Antibody variants against a halobacterial MarR family protein

Our target is a MarR family protein from Halobacteria, possibly a single domain of it: MTEQRESRHDEGATADRATDVLSELGHETDREILMILVAESPLHIMDIARTADRHPITIDQTCARLYEHGQIHPVGRGLYEITDDGKRRIGDDSET

We start from this antibody Fv, with each chain numbered sequentially: VH: EVQLVQSGAEVKKPGESLKISCKGSGYTFTSYMIGWVRQMPGKGLEWMGDIFPGSGFTTYSEKFKVQVTISADKSISTAYLQWSSLKASDTAMYYCARSNSPPGTKYQGYFDYWGQGTLVTVSS VL: DIVMTQTPLSLSVTPGQPASISCRSSQSVLDFYGIYQLHWYLQKPGQSPQLLIYKASNRASGVPDRFSGSGSGTDFTLKISRVEAEDVGVYYCSQELHPPYTFGQGTKVEIK

In silico complex, binder last:
């Protein structure tokens, strides 16, 4: 499926394989965590989850992804702080 | 290949200071937590606290919080346990152990490698 | 603090016979992934503790399959299907979910 994701049909609705919708949901969670950590760092996963009003599993998985991309880094068990790269990403995204 | 090598046995008097060491090798020292565990003579295991050497962030059991200082020197891959004033009740075996906790995971950790222990004897 | 209670505290076993050690936690040790942060360590005479079972039921590297861990809720069990001379020592369960991390009192296993 080379253009496979997009070639099926005009996909405006909810579909299990609508990769653009899933990508945007992941991007939104990324942004939320980075914004929380810009405001207060370092924070524990459970504090991030409470602030974002999201399940701790979602926060933990998103933090792992942000760490892999160099946007946050761990400073203890479940304790993260934002990096300069993470701050740059928020600066770019916050320009509306 | 992962090894934790502790400093040698110590015989001290009450009121003396002491700093014992735990040197890690065979892995990226700054990526894993190091915990300290006390075993009093003939007794069980007690977690004292831990450190993440990559950040220097420490967590203490409340029981030990004011009695000891945990630190690390990441340039020589070494963690430390330190007393400013020893008591006879500090007589024990002290172990360091590496937590098998990938960076950032809050609920994944168990002590997979242990140092050989440092016997500290404090007698008056 | 989560109190870990082991029974029995001492166990004398004829070689080749099974052994069973119970560990009970005063609170849940289940994390939000549904994984028990409950571990077992063996301290052989004169040695440091070594990891035996992690996350209730997973054998550490090099641990013989005669060792198995199980349990749910707050009740956990370590079983040795056939005790050998090399299995003597003190067995500790631990919870490593909520600081302070805590150990059971230990179960001393000896050969008759």
């Amino acid at each position: 499926m080379t253009e496979q994701r997009e070639s099926r049909h005009d996909e405006g609705a909810t579909a299990d394989r609508a990769t653009d919708v899933l990508s945007e949901l992941g991007h939104e969670t990324d942004r939320e965590i980075l914004m929380i950590l810009v405001a207060e760092s370092p924070l524990h996963i459970m504090d991030i989850a409470r602030t974002a009003d999201r399940h701790p599993i979602t926060i933990d998985q998103t933090c792992a992804r942000l760490y892999e991309h160099g946007q946050i880094h761990p400073v203890g068990r479940g304790l993260y702080e934002i990096t300069d790269d993470g701050k740059r990403r928020i600066g770019d995204d916050s320009e509306t | 290949e992962v090894q934790l090598v502790q400093s040698g046995a110590e015989v001290k008097k009450p009121g003396e200071s002491l700093k014992i060491s735990c040197k890690g090798s065979g892995y990226t020292f700054t990526s894993y937590m190091i915990g300290w565990v006390r075993q009093m003579p003939g007794k069980g295991l007690e977690w004292m606290g831990d450190i993440f050497p990559g950040s220097g962030f420490t967590t203490y059991s409340e029981k030990f919080k004011v009695q000891v200082t945990i630190s690390a020197d990441k340039s020589i891959s070494t963690a430390y346990l330190q007393w400013s004033s020893l008591k006879a009740s500090d007589t024990a075996m002290y172990y360091c152990a590496r937590s098998n906790s990938p960076p950032g995971t809050k609920y994944q950790g168990y002590f997979d490698y242990w140092g050989q222990g440092t016997l500290v004897t404090v007698s008056s | 603090d989560i109190v870990m209670t082991q029974t029995p505290l001492s166990l004398s076993v004829t070689p080749g016979q099974p052994a069973s050690i119970s560990c009970r936690s005063s609170q849940s040790v289940l994390d939000f992934y549904g994984i028990y942060q409950l571990h077992w360590y063996l301290q052989k005479p004169g040695q440091s503790p070594q990891l035996l079972i992690y996350k209730a039921s997973n054998r550490a590297s090099g641990v013989p399959d005669r060792f198995s861990g199980s349990g749910s809720g707050t009740d956990f069990t370590l079983k040795i299907s056939r005790v050998e001379a090399e299995d003597v020592g003190v067995y500790y369960c631990s919870q490593e979910l909520h600081p302070p991390y805590t150990f059971g009192q230990g179960t001393k296993v000896e050969i008759k």

Every structure and binding effect here is a model's prediction, and experiments might show something different.

Our first mutant changes F to T at position 52 of the heavy chain, in CDR-H2, and is predicted to be tolerated. The phenylalanine ring rests against target P74 and V75. Threonine gives up P74, but stays against V75 and hydrogen bonds to its backbone. Elsewhere, heavy K106 gains a salt bridge to target D60, while heavy G104 loses a backbone hydrogen bond to target Y80. These exchanges may roughly cancel, and the starting sequence remains our working design.

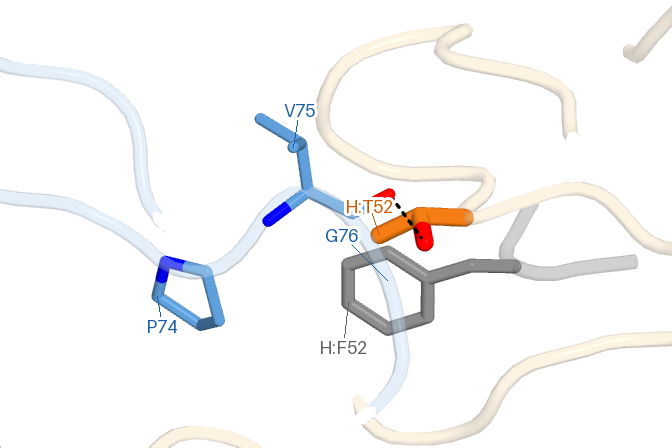
Heavy F to T at position 52, with the old side chain in gray, the new one in orange and target P74, V75 and G76 in blue. Here and below, any dashes link polar atoms that lie close in one sampled model; only those that persist from model to model count as bonds in the text.

In CDR-H3, we change T to S at heavy position 105, and predicted binding hardly moves. Both side chains only graze target D60 and Y80, so threonine's extra methyl group seems to contribute little. We keep threonine.

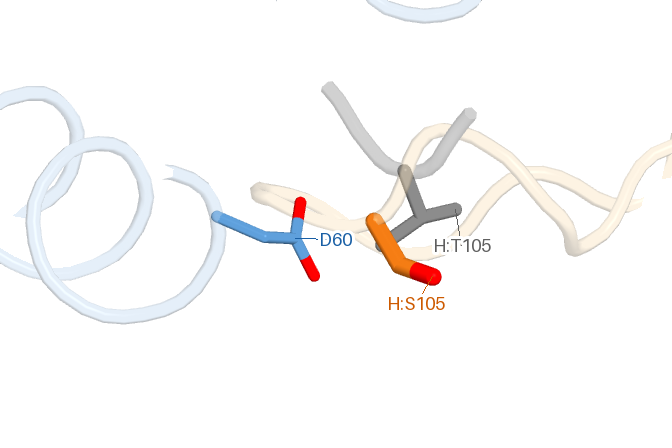
Heavy T to S at position 105, near target D60.

Now take S to D at heavy position 55, in CDR-H2. This mutation is predicted to be severely damaging. Serine sits against target V75, whereas with aspartate the model cannot place the antibody reliably. We have no new contacts to inspect, but a charge beside a hydrophobic valine could be costly to strip of water. Serine stays.

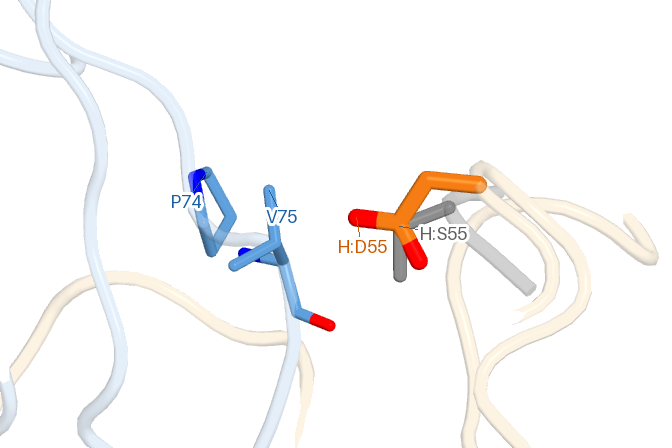
Heavy S to D at position 55, overlaid on the working design's pose with target P74 and V75.

On the light chain, Y to N at position 33 makes the antibody far less likely to bind, by the model. This CDR-L1 tyrosine lies against target I57 and D60 and hydrogen bonds to D60. The mutant has no dependable binding geometry. Asparagine can form hydrogen bonds too, but presumably lacks the reach and broad surface that let tyrosine do both jobs, and we retain tyrosine.

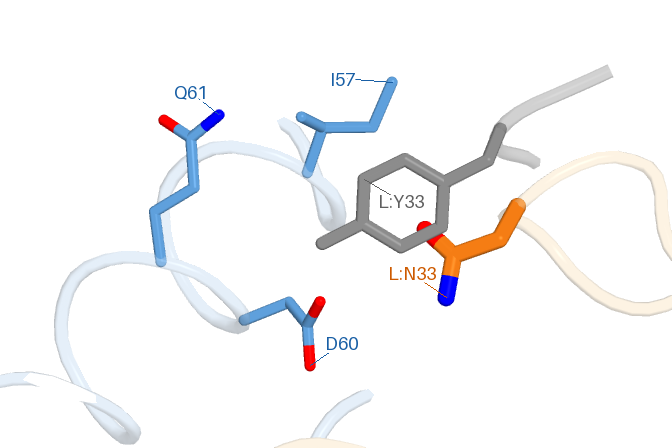
Light Y to N at position 33, with target I57, D60 and Q61.

Back in CDR-H3, T to V at heavy position 105 is predicted to be tolerated. Threonine's glancing contacts with target D60 and Y80 give way to a valine with no consistent target partner. Taken with the serine mutant, this suggests that neither the hydroxyl nor the branching matters much here. The working design is unchanged.

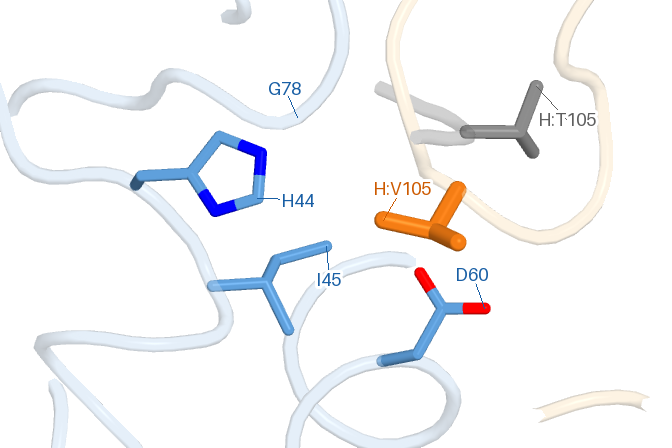
Heavy T to V at position 105, with target H44, I45, D60 and G78.

With Y to R at light position 101, in CDR-L3, the antibody is predicted to bind much more weakly. The tyrosine leans against target R77, and without it the model finds no convincing complex. An aromatic ring is a good neighbor for arginine, while a second positive charge would probably repel it. We leave this mutation behind.

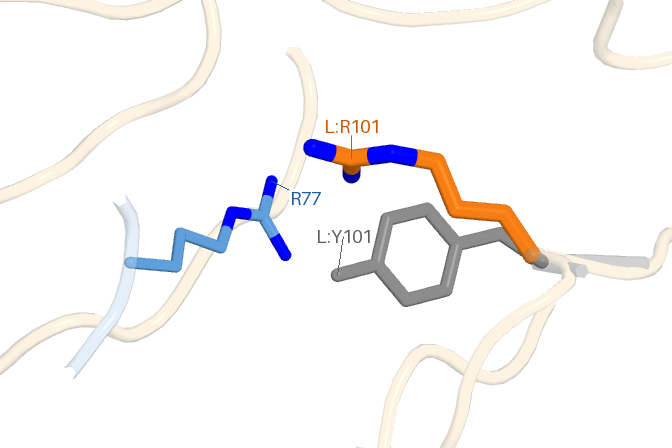
Light Y to R at position 101, superimposed on the working design's pose beside target R77.

We return to heavy CDR-H2 for F to I at position 52, which is predicted to be damaging. Where phenylalanine meets target P74 and V75, isoleucine leaves the docking uncertain. Since threonine is tolerated here, a ring is apparently dispensable. Perhaps threonine's hydrogen bond compensates for lost surface in a way that isoleucine cannot. We keep phenylalanine.

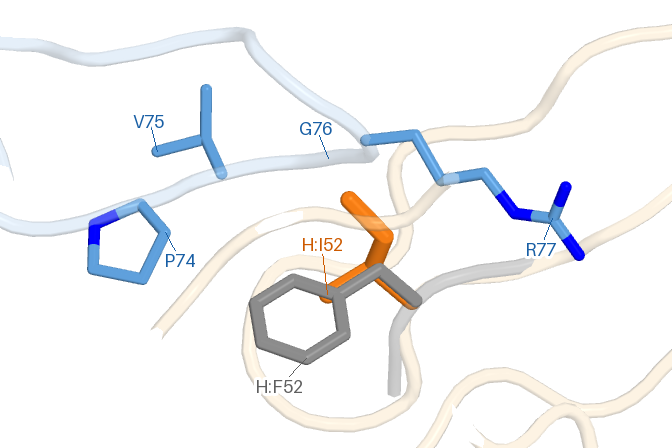
Heavy F to I at position 52, overlaid on the working design's pose with target P74, V75, G76 and R77.

Changing P to G at heavy position 103, in CDR-H3, leaves predicted binding about level. Proline presses against target P74, which glycine only brushes. Meanwhile, a salt bridge appears between heavy D50 and target R77, possibly offsetting that loss. The working design keeps its proline.

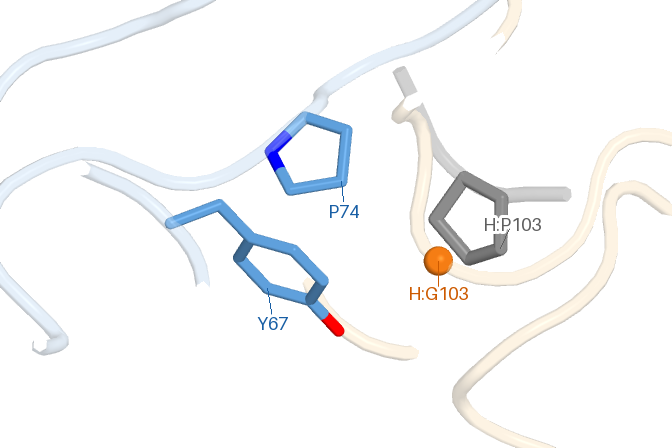
Heavy P to G at position 103, near target Y67 and P74.

Next comes F to G at heavy position 57, in CDR-H2, and the modelled interface improves. Phenylalanine contacts target V75 and L79, while glycine scarcely reaches V75. The gains lie elsewhere: heavy D50 forms a salt bridge with target R77, and heavy S55 hydrogen bonds to the backbone of target P74. Removing the bulky ring may let the loop settle into a better position. We carry this glycine into the working design.

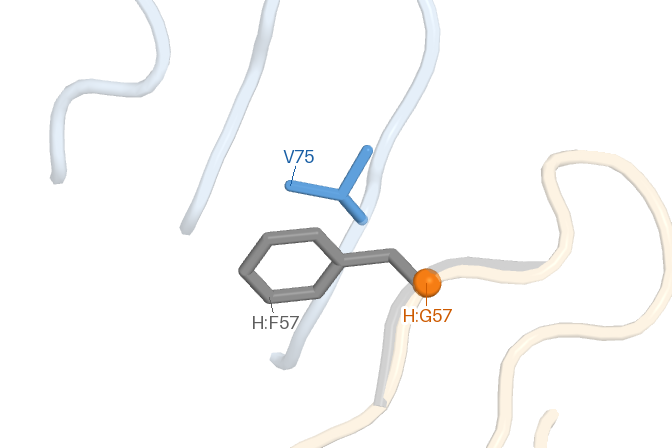
Heavy F to G at position 57 beside target V75, with the previous antibody overlaid on the new pose.

On that background, K to F at heavy position 106 is predicted to be advantageous. This CDR-H3 lysine makes only marginal contact with target D60 and Y80. Phenylalanine nestles against target Y67 and P74, and its backbone hydrogen bonds to the backbone of target G78. The tyrosine and proline rings plausibly suit an aromatic partner better than a flexible, charged one. Heavy F106 joins the working design.

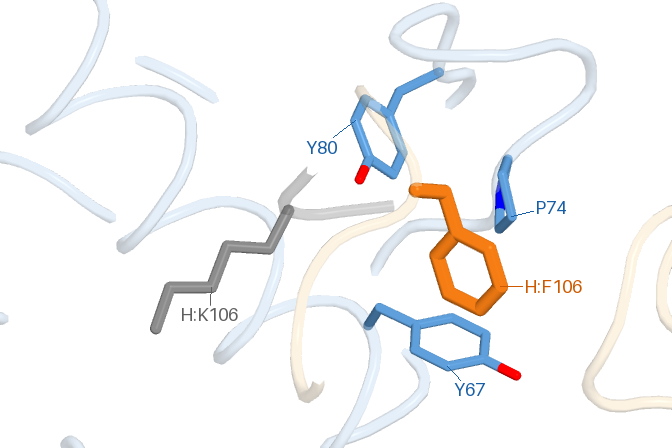
Heavy K to F at position 106 with target Y67, P74 and Y80, the previous antibody superimposed on the new pose.

Further along CDR-H3, we change G to E at heavy position 109, and the modelled interface deteriorates sharply. The glycine backbone hydrogen bonds to target R77, but glutamate finds no lasting contact. The antibody shifts, separating heavy M33 from target G76 and heavy F106 from target Y67, and breaking the hydrogen bond from heavy S55 to target P74. An acid near arginine may sound attractive, yet this spot probably needs glycine's small size or backbone freedom. Glycine stays.

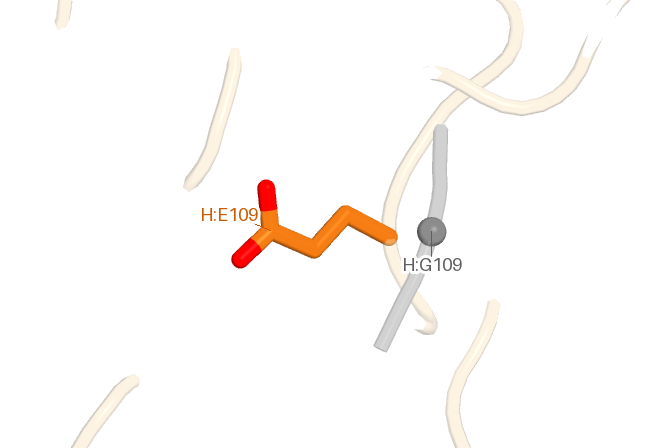
Heavy G to E at position 109, with the previous antibody overlaid on the new pose and no target residue close enough to draw.

In CDR-L3, E to Y at light position 96 makes binding much less likely, by the model. Glutamate forms a salt bridge with target R77, whereas tyrosine merely lies against it. As the antibody repositions, heavy D50 also loses its bridge to that arginine, and heavy F106 leaves target Y67 and P74 for I45. The negative charge appears to help hold the whole interface in register, so we keep glutamate.

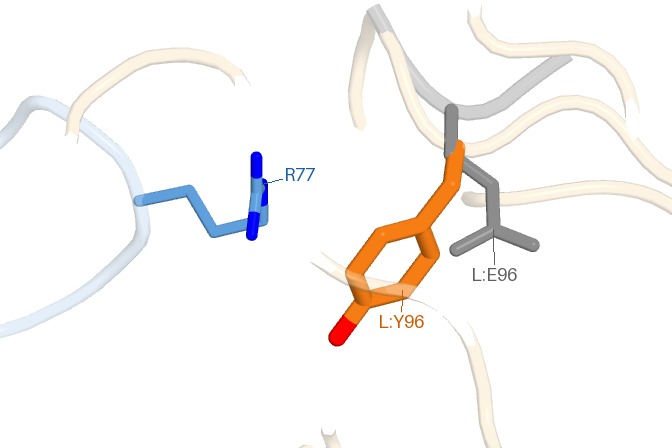
Light E to Y at position 96, beside target R77.

The mutant with D to W at heavy position 50, in CDR-H2, is predicted to bind far more weakly. Aspartate's salt bridge to target R77 becomes a simple contact with tryptophan, and the binding geometry changes. Heavy S99 gains a hydrogen bond to the same arginine, but that seems too little to offset the lost charge and added bulk. Aspartate remains.

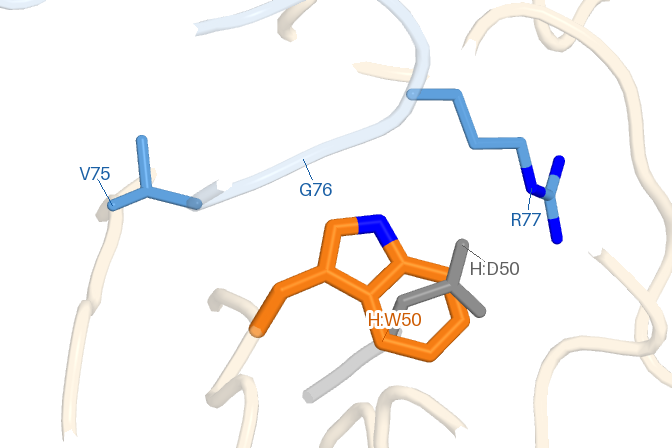
Heavy D to W at position 50, with target V75, G76 and R77.

Consider S to V at heavy position 99, in CDR-H3. This mutant is predicted to bind more tightly. In the working design, serine only skims target R77, while valine fits against it. Arginine offers a sizeable surface as well as a charge, and a small branched side chain may fill the space alongside it. We carry valine forward.

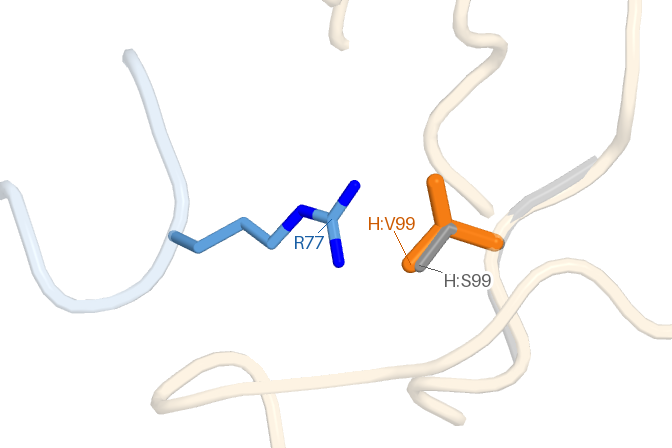
Heavy S to V at position 99, next to target R77.

Changing Y to L at light position 101 is predicted to be damaging. Both residues lie against target R77, so the contacts alone do not explain the difference. With arginine also disfavored at this position, a reasonable inference is that tyrosine's flat ring suits the site. We keep tyrosine.

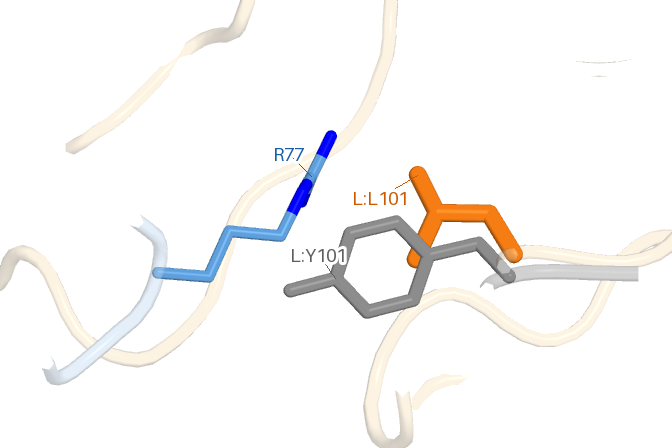
Light Y to L at position 101, next to target R77.

The best design of the series therefore carries three heavy chain mutations: F to G at position 57, S to V at position 99 and K to F at position 106. It is predicted to bind far more tightly than the start, and the model is confident of its interface. Here is its sequence: VH: EVQLVQSGAEVKKPGESLKISCKGSGYTFTSYMIGWVRQMPGKGLEWMGDIFPGSGGTTYSEKFKVQVTISADKSISTAYLQWSSLKASDTAMYYCARVNSPPGTFYQGYFDYWGQGTLVTVSS VL: DIVMTQTPLSLSVTPGQPASISCRSSQSVLDFYGIYQLHWYLQKPGQSPQLLIYKASNRASGVPDRFSGSGSGTDFTLKISRVEAEDVGVYYCSQELHPPYTFGQGTKVEIK

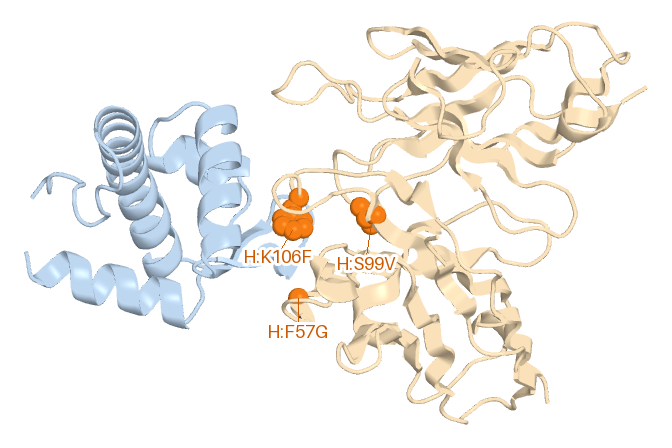
The whole final complex, with the target in pale blue, the antibody in pale orange and the side chains that differ from the start as orange spheres.

So what does this target want from a binder? Above all, the predictions favor surrounding target R77. Acids at heavy 50 and light 96 supply salt bridges, a small hydrophobic valine at heavy 99 and a tyrosine at light 101 flank the side chain, and glycine at heavy 109 offers a backbone hydrogen bond.

Beside that arginine, they favor a close fit along the target strand from H73 to G76. Phenylalanines at heavy 52 and 106 meet target P74 and nearby Y67, and heavy M33 covers target P74, G76 and R77. Heavy S55 and T58 hydrogen bond to the strand's backbone, with glycine preferred over a bulky ring at heavy 57. On the helical surface, the aromatic light F32 and Y33 cover target I57 and D60. The roles of heavy M33, heavy T58 and light F32 rest on modelled contacts alone, since no mutant tests them.

Heavy 103 and 105 look permissive, at least in the starting design, where heavy 52 also accepts threonine but not isoleucine. The predictions argue against trading either acid around target R77 for an aromatic residue, putting an acid at heavy 55 or 109, or giving up the tyrosines at light 33 and 101.